Researcher: The target is a bacterial DNA alkylation repair enzyme, possibly one domain of it: MGFFANSKHGLAKAFEWSKHENEFIKRAGFVIMAAYGFADKAAGNEVFEQFFPVIEREANDDRIYVKKAVNWTLRNVGKRNVDLKKRAIVVAKRILAINSKSAKWIAKNAINELEKPDVNILNYPRNIYKPALLRVNR

The starting antibody Fv is: VH: EVKLVESGGGLVKPGGSLKLSCAASGFEVDDYNMSWIRQTPEKRLEWVATINDMFDDTYYPDSVKGRFTISKDNARNTLYLQMSSLRSGDTALYYCTREDSARNAFDVWGQGTTVTVSS VL: DVLMTQTPLSLPVSLGDQASISCRSSQSLLSDNGVNALEWYLQKPGQSPKLLIYKASYRHSGVPDRFSGSGSGTDFTLKISRVEAEDLGVYYCFQGFDSPLTFGSGTKLEIK

A model of the two together, with the target as the first chain:
């Protein structure tokens, strides 16, 4: 939560990195966006609606760590509430139409999860699976 | 039908190696967190390894870290556990498990494969 | 390590009785979003464990409503309102919060 205390700066960096040529920097941009999906419980939907164009833009990147990070971002945004779930499914269906192996995988995987009942942030990963900077240490 | 089938268990001497396999059907292993959980002769359940669906990160308890490696082959839809430097304390029935998409439960278990480490 | 203590270790019952099994963790399993990372599994004789309850109180699909989970933080309870023969076996609690992920030692539910 301290990492996101200045969410405007962290998010701006994430959007910047999401365009980067280096696979692991681009992955880090999407990991930050995905982490906002389960960590920032107070943010309104308008914050996360900005993620959808970025997800759609990068859905055809077939590098494995980017593909998985893009998918994870879409799923985490869609697991915040019913409204974002509906929006994320619409975006996933548009991604499914992209002529790309990565796009088809991202979309199918996201639809399979998001069409399950009761999506919300409460289904976020076990603490040990969280990115190290968001992990609760006791 | 969703199903997990383990194989590759057997009798191994201390210090030996063994590779377990888990064939999945009815779902893609790449879509879930997948784990190995073992049951000792005393019937205690012990978590052994997980590979997550996010970046294929792997997680182990200290008791097996450095000796065991979890991996998967998405083309064969199969999970693996490579075990090395085996000890008598590794004797157990090894289960392959799928972690529910809610990420808080092992909702599918195989029948297990037995590993016996004995002189 | 998070120690999971189950009581009792053996619980003899008559069919139709209510049964209650306790699980205590050495540290809180309550996440910052209000979710308890506590699960219950039943292993019937000769079978693999099966999921009963997740997030402390949610029944897995197909689990009869005579099973209920409760508790928060460090103290958790599994109740069976009317024990049936098919409920016999060993019950394990599990914490999924902190590494290493750990199970309780088990509670054997058996006929008197």

What is the site like?

Modeller: It mixes positive charges (Lys68, Arg75, Arg126) with aromatic and nonpolar surfaces (Trp72, Ile128, Tyr129). Numbering runs sequentially along each chain; antibody residues carry VH or VL, and unmarked residues are the target's. All structures and binding changes here are computational predictions, not observations.

Researcher: What does VH Asp31Glu do?

Modeller: This CDR-H1 aspartate hydrogen-bonds to Asn109. The edit is predicted to stabilize the complex, so this design becomes the template for further edits. Glutamate hydrogen-bonds to Trp105 instead and rests against it, probably helped by its extra reach.

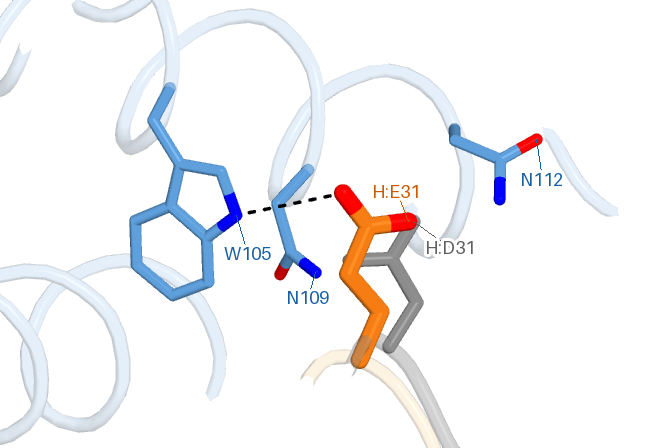
VH Asp31Glu near Trp105, Asn109 and Asn112, with the old side chain gray, the new one orange and target residues blue. In every panel, a dashed line is a polar contact in that particular model; the text goes by what most predictions agree on, which may be fewer bonds.

Researcher: And VL Gly96Leu with VL Phe97Tyr?

Modeller: In CDR-L3, the glycine grazes Arg126 and the phenylalanine brushes Asn127 and Ile128. The calculation disfavors the pair. Leucine gains packing and a backbone hydrogen bond with Arg126, which tyrosine only skims. VH Glu99 loses its packing there, so the new bulk may disturb an existing fit.

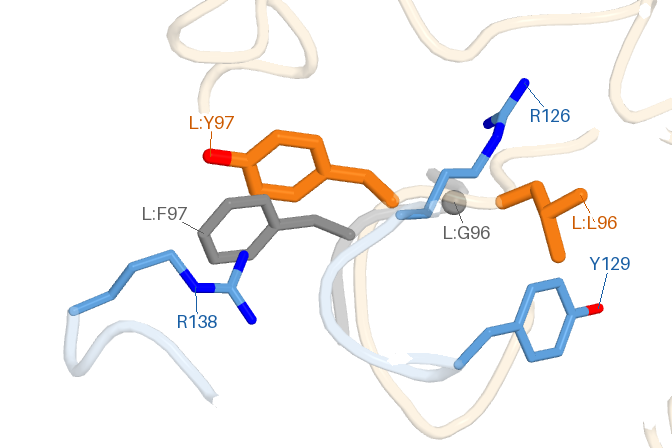
VL Gly96Leu and VL Phe97Tyr with Arg126, Tyr129 and Arg138.

Researcher: What about VL Ser99Trp?

Modeller: This CDR-L3 serine lies against Ile128. The edit is strongly disfavored, and the template stays. No reliable pose emerges, so contacts cannot explain why.

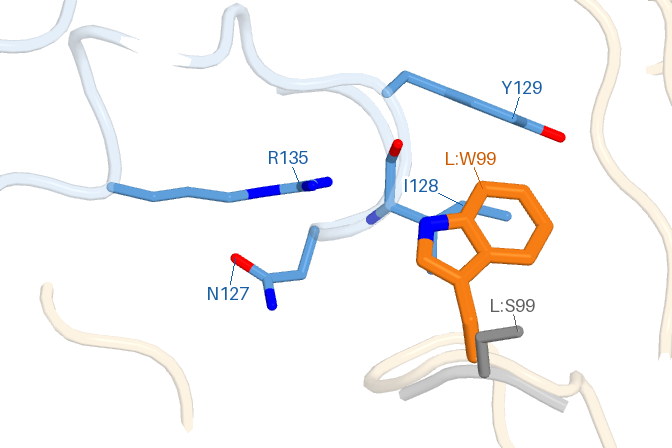
VL Ser99Trp laid onto the earlier pose, near Ile128 and Tyr129.

Researcher: And VH Asp53Glu together with VL Ser99Trp?

Modeller: The CDR-H2 aspartate makes a backbone hydrogen bond to Lys68, and the serine touches Ile128. This pair is predicted to stabilize the complex, and both edits enter the template. In a shifted pose, glutamate keeps that bond and adds a salt bridge to Arg75 and a hydrogen bond to Tyr124. Tryptophan covers Ile128 and Tyr129 and hydrogen-bonds to the Ile128 backbone. Since tryptophan alone is disfavored, glutamate may support a pose that accommodates it.

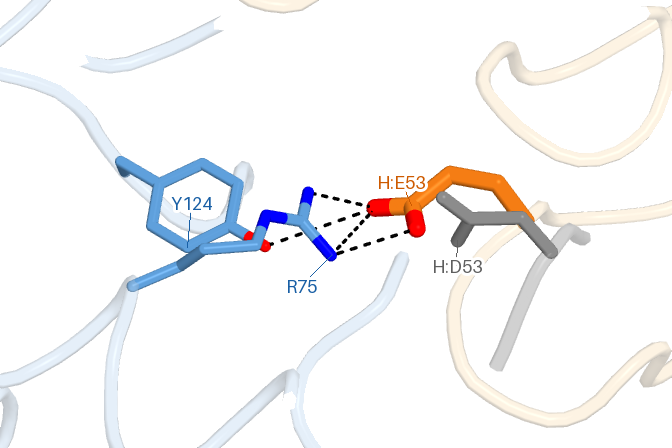
VH Asp53Glu with Arg75 and Tyr124.

Researcher: How do VH Met54Asp and VH Asp100Gln fare?

Modeller: The CDR-H2 methionine sits against Trp72 and Tyr129; the CDR-H3 aspartate hardly reaches Lys116. The calculation strongly disfavors this design and gives no dependable pose. Burying a charge against aromatic rings could be costly, but neither edit is tested alone.

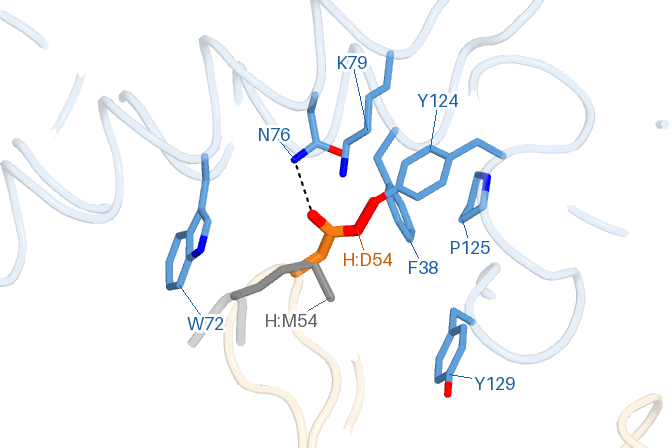
VH Met54Asp near Trp72, Tyr124 and Tyr129.

Researcher: What happens with VH Asn33Tyr?

Modeller: This CDR-H1 asparagine contacts Tyr129. The edit is predicted to destabilize the complex greatly. Tyrosine still meets Tyr129, but the pose moves and VH Asn52 and VH Met54 lose that contact, suggesting that the larger ring crowds its neighbors.

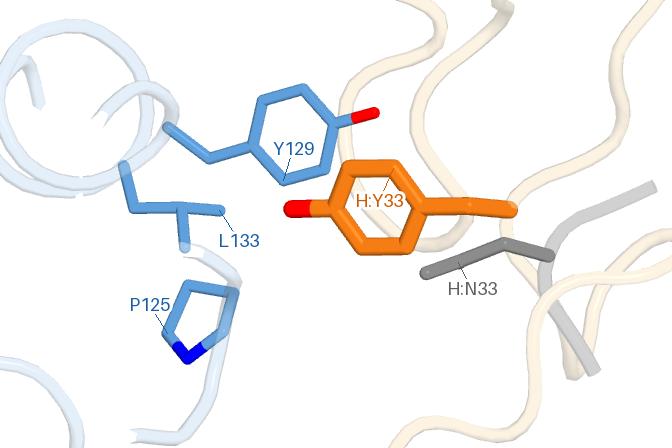
VH Asn33Tyr with Pro125, Tyr129 and Leu133.

Researcher: And VH Met54Ile with VH Phe106Trp?

Modeller: The methionine touches Trp72 and Tyr129, while the CDR-H3 phenylalanine has no lasting target contact. The design is strongly favored and becomes the template. Isoleucine keeps the Trp72 contact, and tryptophan makes no steady one. Elsewhere, VH Asn104 gains a hydrogen bond to Asn123 and VH Lys72 no longer sits near the like-charged Lys68, though bonds to Asn120 and Leu122 disappear. The benefit may be indirect, and neither edit can take sole credit.

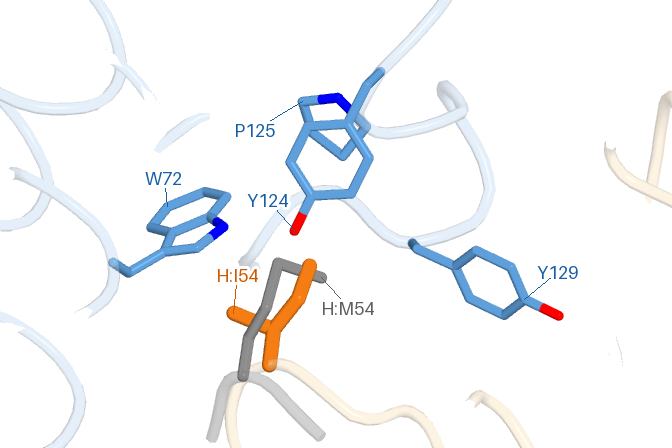
VH Met54Ile near Trp72, Pro125 and Tyr129.

Researcher: What about reverting with VH Glu53Asp?

Modeller: The glutamate pairs with Arg75 and hydrogen-bonds to Tyr124. Shortening it is predicted to destabilize the complex sharply. The pose shifts, and aspartate makes only a backbone hydrogen bond to Lys68. The charge is unchanged, so reach probably matters.

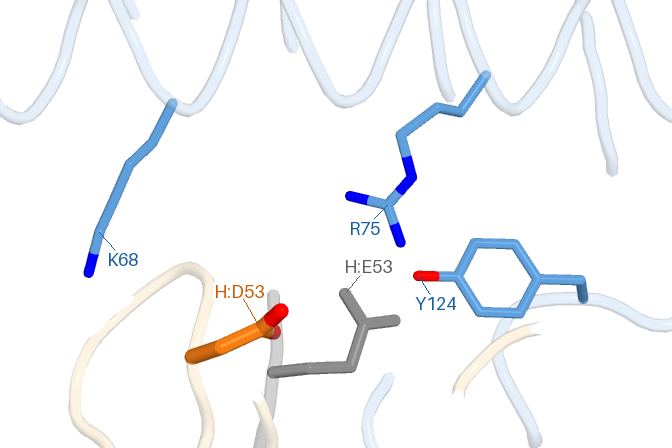
VH Glu53Asp with Lys68, Arg75 and Tyr124.

Researcher: And VH Asp30Asn plus VH Tyr59Asn?

Modeller: The CDR-H1 aspartate grazes Trp105, and the CDR-H2 tyrosine leans on Tyr129. The calculation heavily disfavors the pair. VH Asn30 hydrogen-bonds to Lys68, but VH Asn59 has no steady partner, and CDR-H1 loses its bonds to Asn112 and Lys116. Lost aromatic packing may contribute.

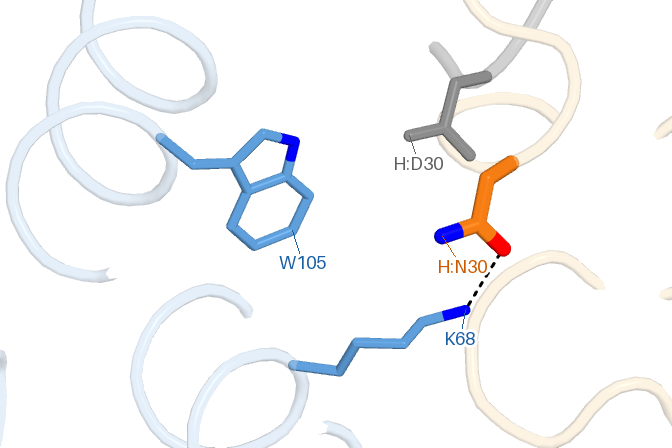
VH Asp30Asn with Lys68 and Trp105.

Researcher: How about VL Asn33His and VL Ala37Tyr?

Modeller: In CDR-L1, the asparagine rests on Asn123 and the alanine makes no consistent contact. A large destabilization is predicted. Histidine meets Leu122 instead, while tyrosine hydrogen-bonds to Asn120 and touches Arg126. However, VH Asn104 loses its bond to Asn123 and VH Lys72 again approaches Lys68, which may outweigh those gains.

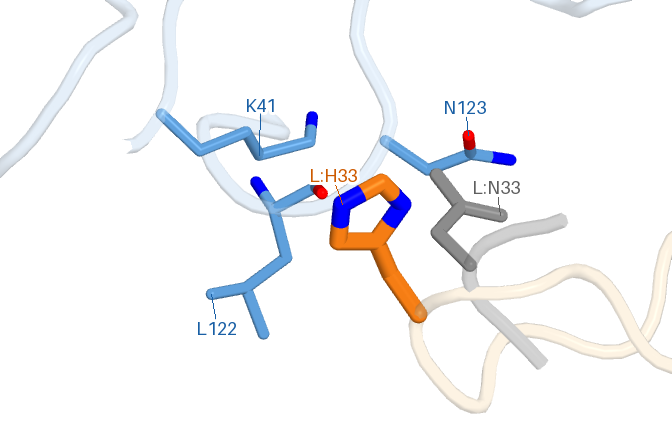
VL Asn33His with Lys41, Leu122 and Asn123.

Researcher: What do VH Phe55Tyr and VH Tyr59Trp do?

Modeller: The CDR-H2 phenylalanine nestles among Arg27, Val31, Lys68, Ala69, Trp72 and Pro131; the tyrosine contacts Tyr129. This design is strongly disfavored. VH Trp59 retains Tyr129, but VH Tyr55 loses Lys68 and Ala69. A hydroxyl may suit that pocket poorly, though either edit could be responsible.

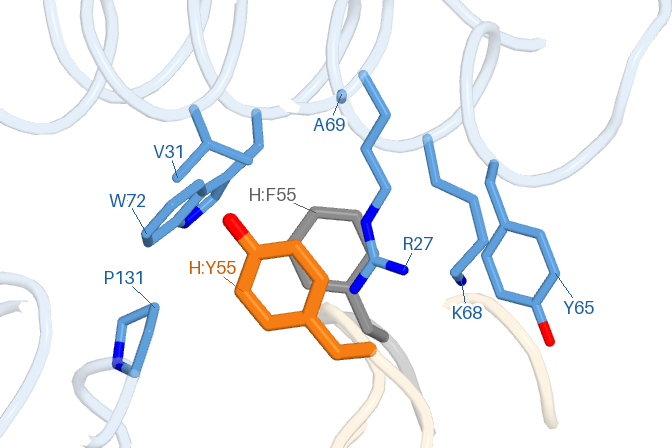
VH Phe55Tyr near Val31, Lys68, Ala69 and Trp72.

Researcher: And VH Glu53Ile with VH Ala102Tyr?

Modeller: The glutamate engages Arg75 and Tyr124, and the CDR-H3 alanine touches Asp118. The pair is predicted to destabilize the complex greatly, with no trustworthy pose. Isoleucine cannot supply glutamate's polar bonds, and tyrosine might be too bulky, but both explanations are inferences.

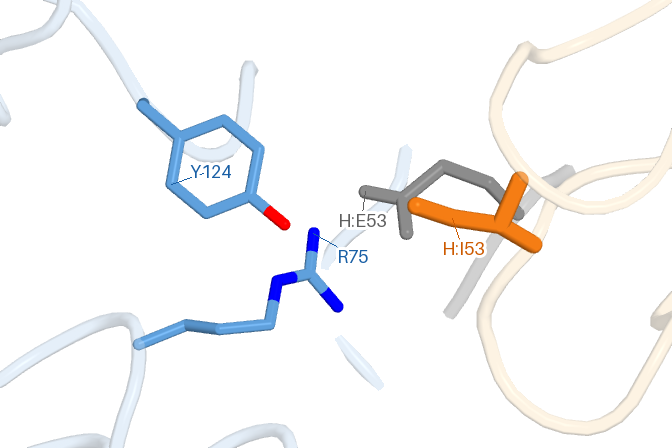
VH Glu53Ile laid onto the earlier pose, with Arg75 and Tyr124.

Researcher: What about VH Glu53Tyr with VL Trp99Ser?

Modeller: The glutamate holds Arg75 and Tyr124, while the tryptophan spans Ile128 and Tyr129. The calculation strongly disfavors replacing them. In a shifted pose, tyrosine hydrogen-bonds to Arg75 and makes a backbone bond to Lys68; serine touches only Ile128. Losing the salt bridge and the broad ring contact plausibly adds up.

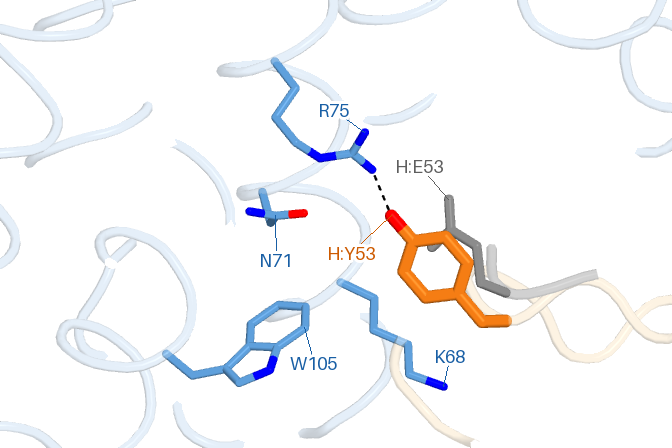
VH Glu53Tyr near Lys68 and Arg75, with the old binder laid onto the new pose.

Researcher: And VH Phe55Glu with VL Gly96Tyr?

Modeller: The phenylalanine fills its pocket by Trp72, and the glycine makes a backbone hydrogen bond to Arg126. This design is heavily disfavored, and its pose is uncertain. Glutamate may be a poor substitute for nonpolar packing, and tyrosine may lack room.

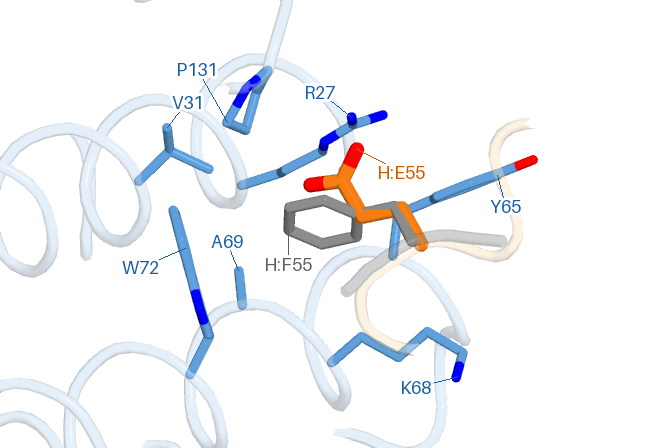
VH Phe55Glu laid onto the earlier pose, near Arg27, Val31 and Trp72.

Researcher: What does VH Asn52Gly do?

Modeller: This CDR-H2 asparagine lies against Tyr129. Removing its side chain is predicted to destabilize the complex greatly. Glycine keeps no steady contact, the pose shifts, and the bonds to Asn112 and Lys116 go. Lost packing and a looser loop are plausible causes.

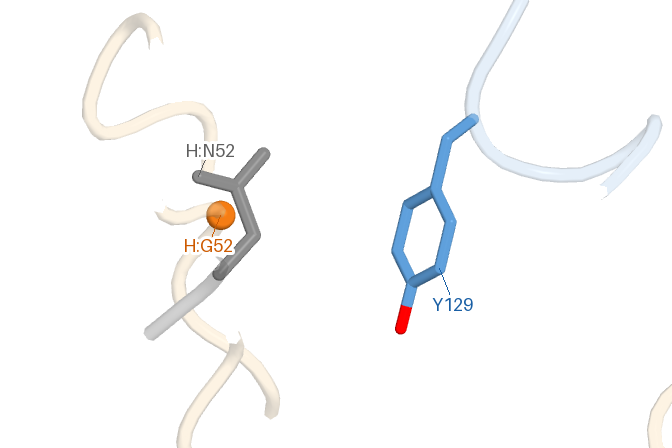
VH Asn52Gly with Tyr129.

Researcher: Which design comes out best?

Modeller: The template carrying VH Asp31Glu, VH Asp53Glu, VH Met54Ile, VH Phe106Trp and VL Ser99Trp is strongly favored over the start, with a confidently predicted interface: VH: EVKLVESGGGLVKPGGSLKLSCAASGFEVDEYNMSWIRQTPEKRLEWVATINEIFDDTYYPDSVKGRFTISKDNARNTLYLQMSSLRSGDTALYYCTREDSARNAWDVWGQGTTVTVSS VL: DVLMTQTPLSLPVSLGDQASISCRSSQSLLSDNGVNALEWYLQKPGQSPKLLIYKASYRHSGVPDRFSGSGSGTDFTLKISRVEAEDLGVYYCFQGFDWPLTFGSGTKLEIK

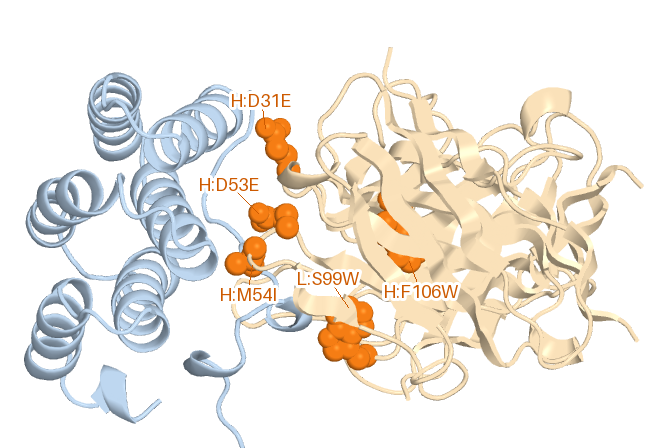
The final complex, with the target pale blue, the binder pale orange and the changed side chains as orange spheres.

Researcher: So what does this target want?

Modeller: The predictions favor an interface built around CDR-H2: glutamate at VH 53 reaching Arg75 and Tyr124, a nonpolar side chain at VH 54 against Trp72, and phenylalanine in the pocket at VH 55. They favor surrounding Tyr129 with VH Asn33, VH Asn52, VH Tyr59 and VL Trp99, though that tryptophan is favored only alongside VH Glu53. Polar contacts complete the fit: VH Glu31 now meets Asn112, VH Glu99 pairs with Arg126, and VH Asn104 bonds to Asn123.

They disfavor shortening VH 53, placing tyrosine at VH 33 and stripping VH 52 to glycine. Less certainly, because the edits come in pairs, they disfavor acids at VH 54 or VH 55 and bulk at VL 96.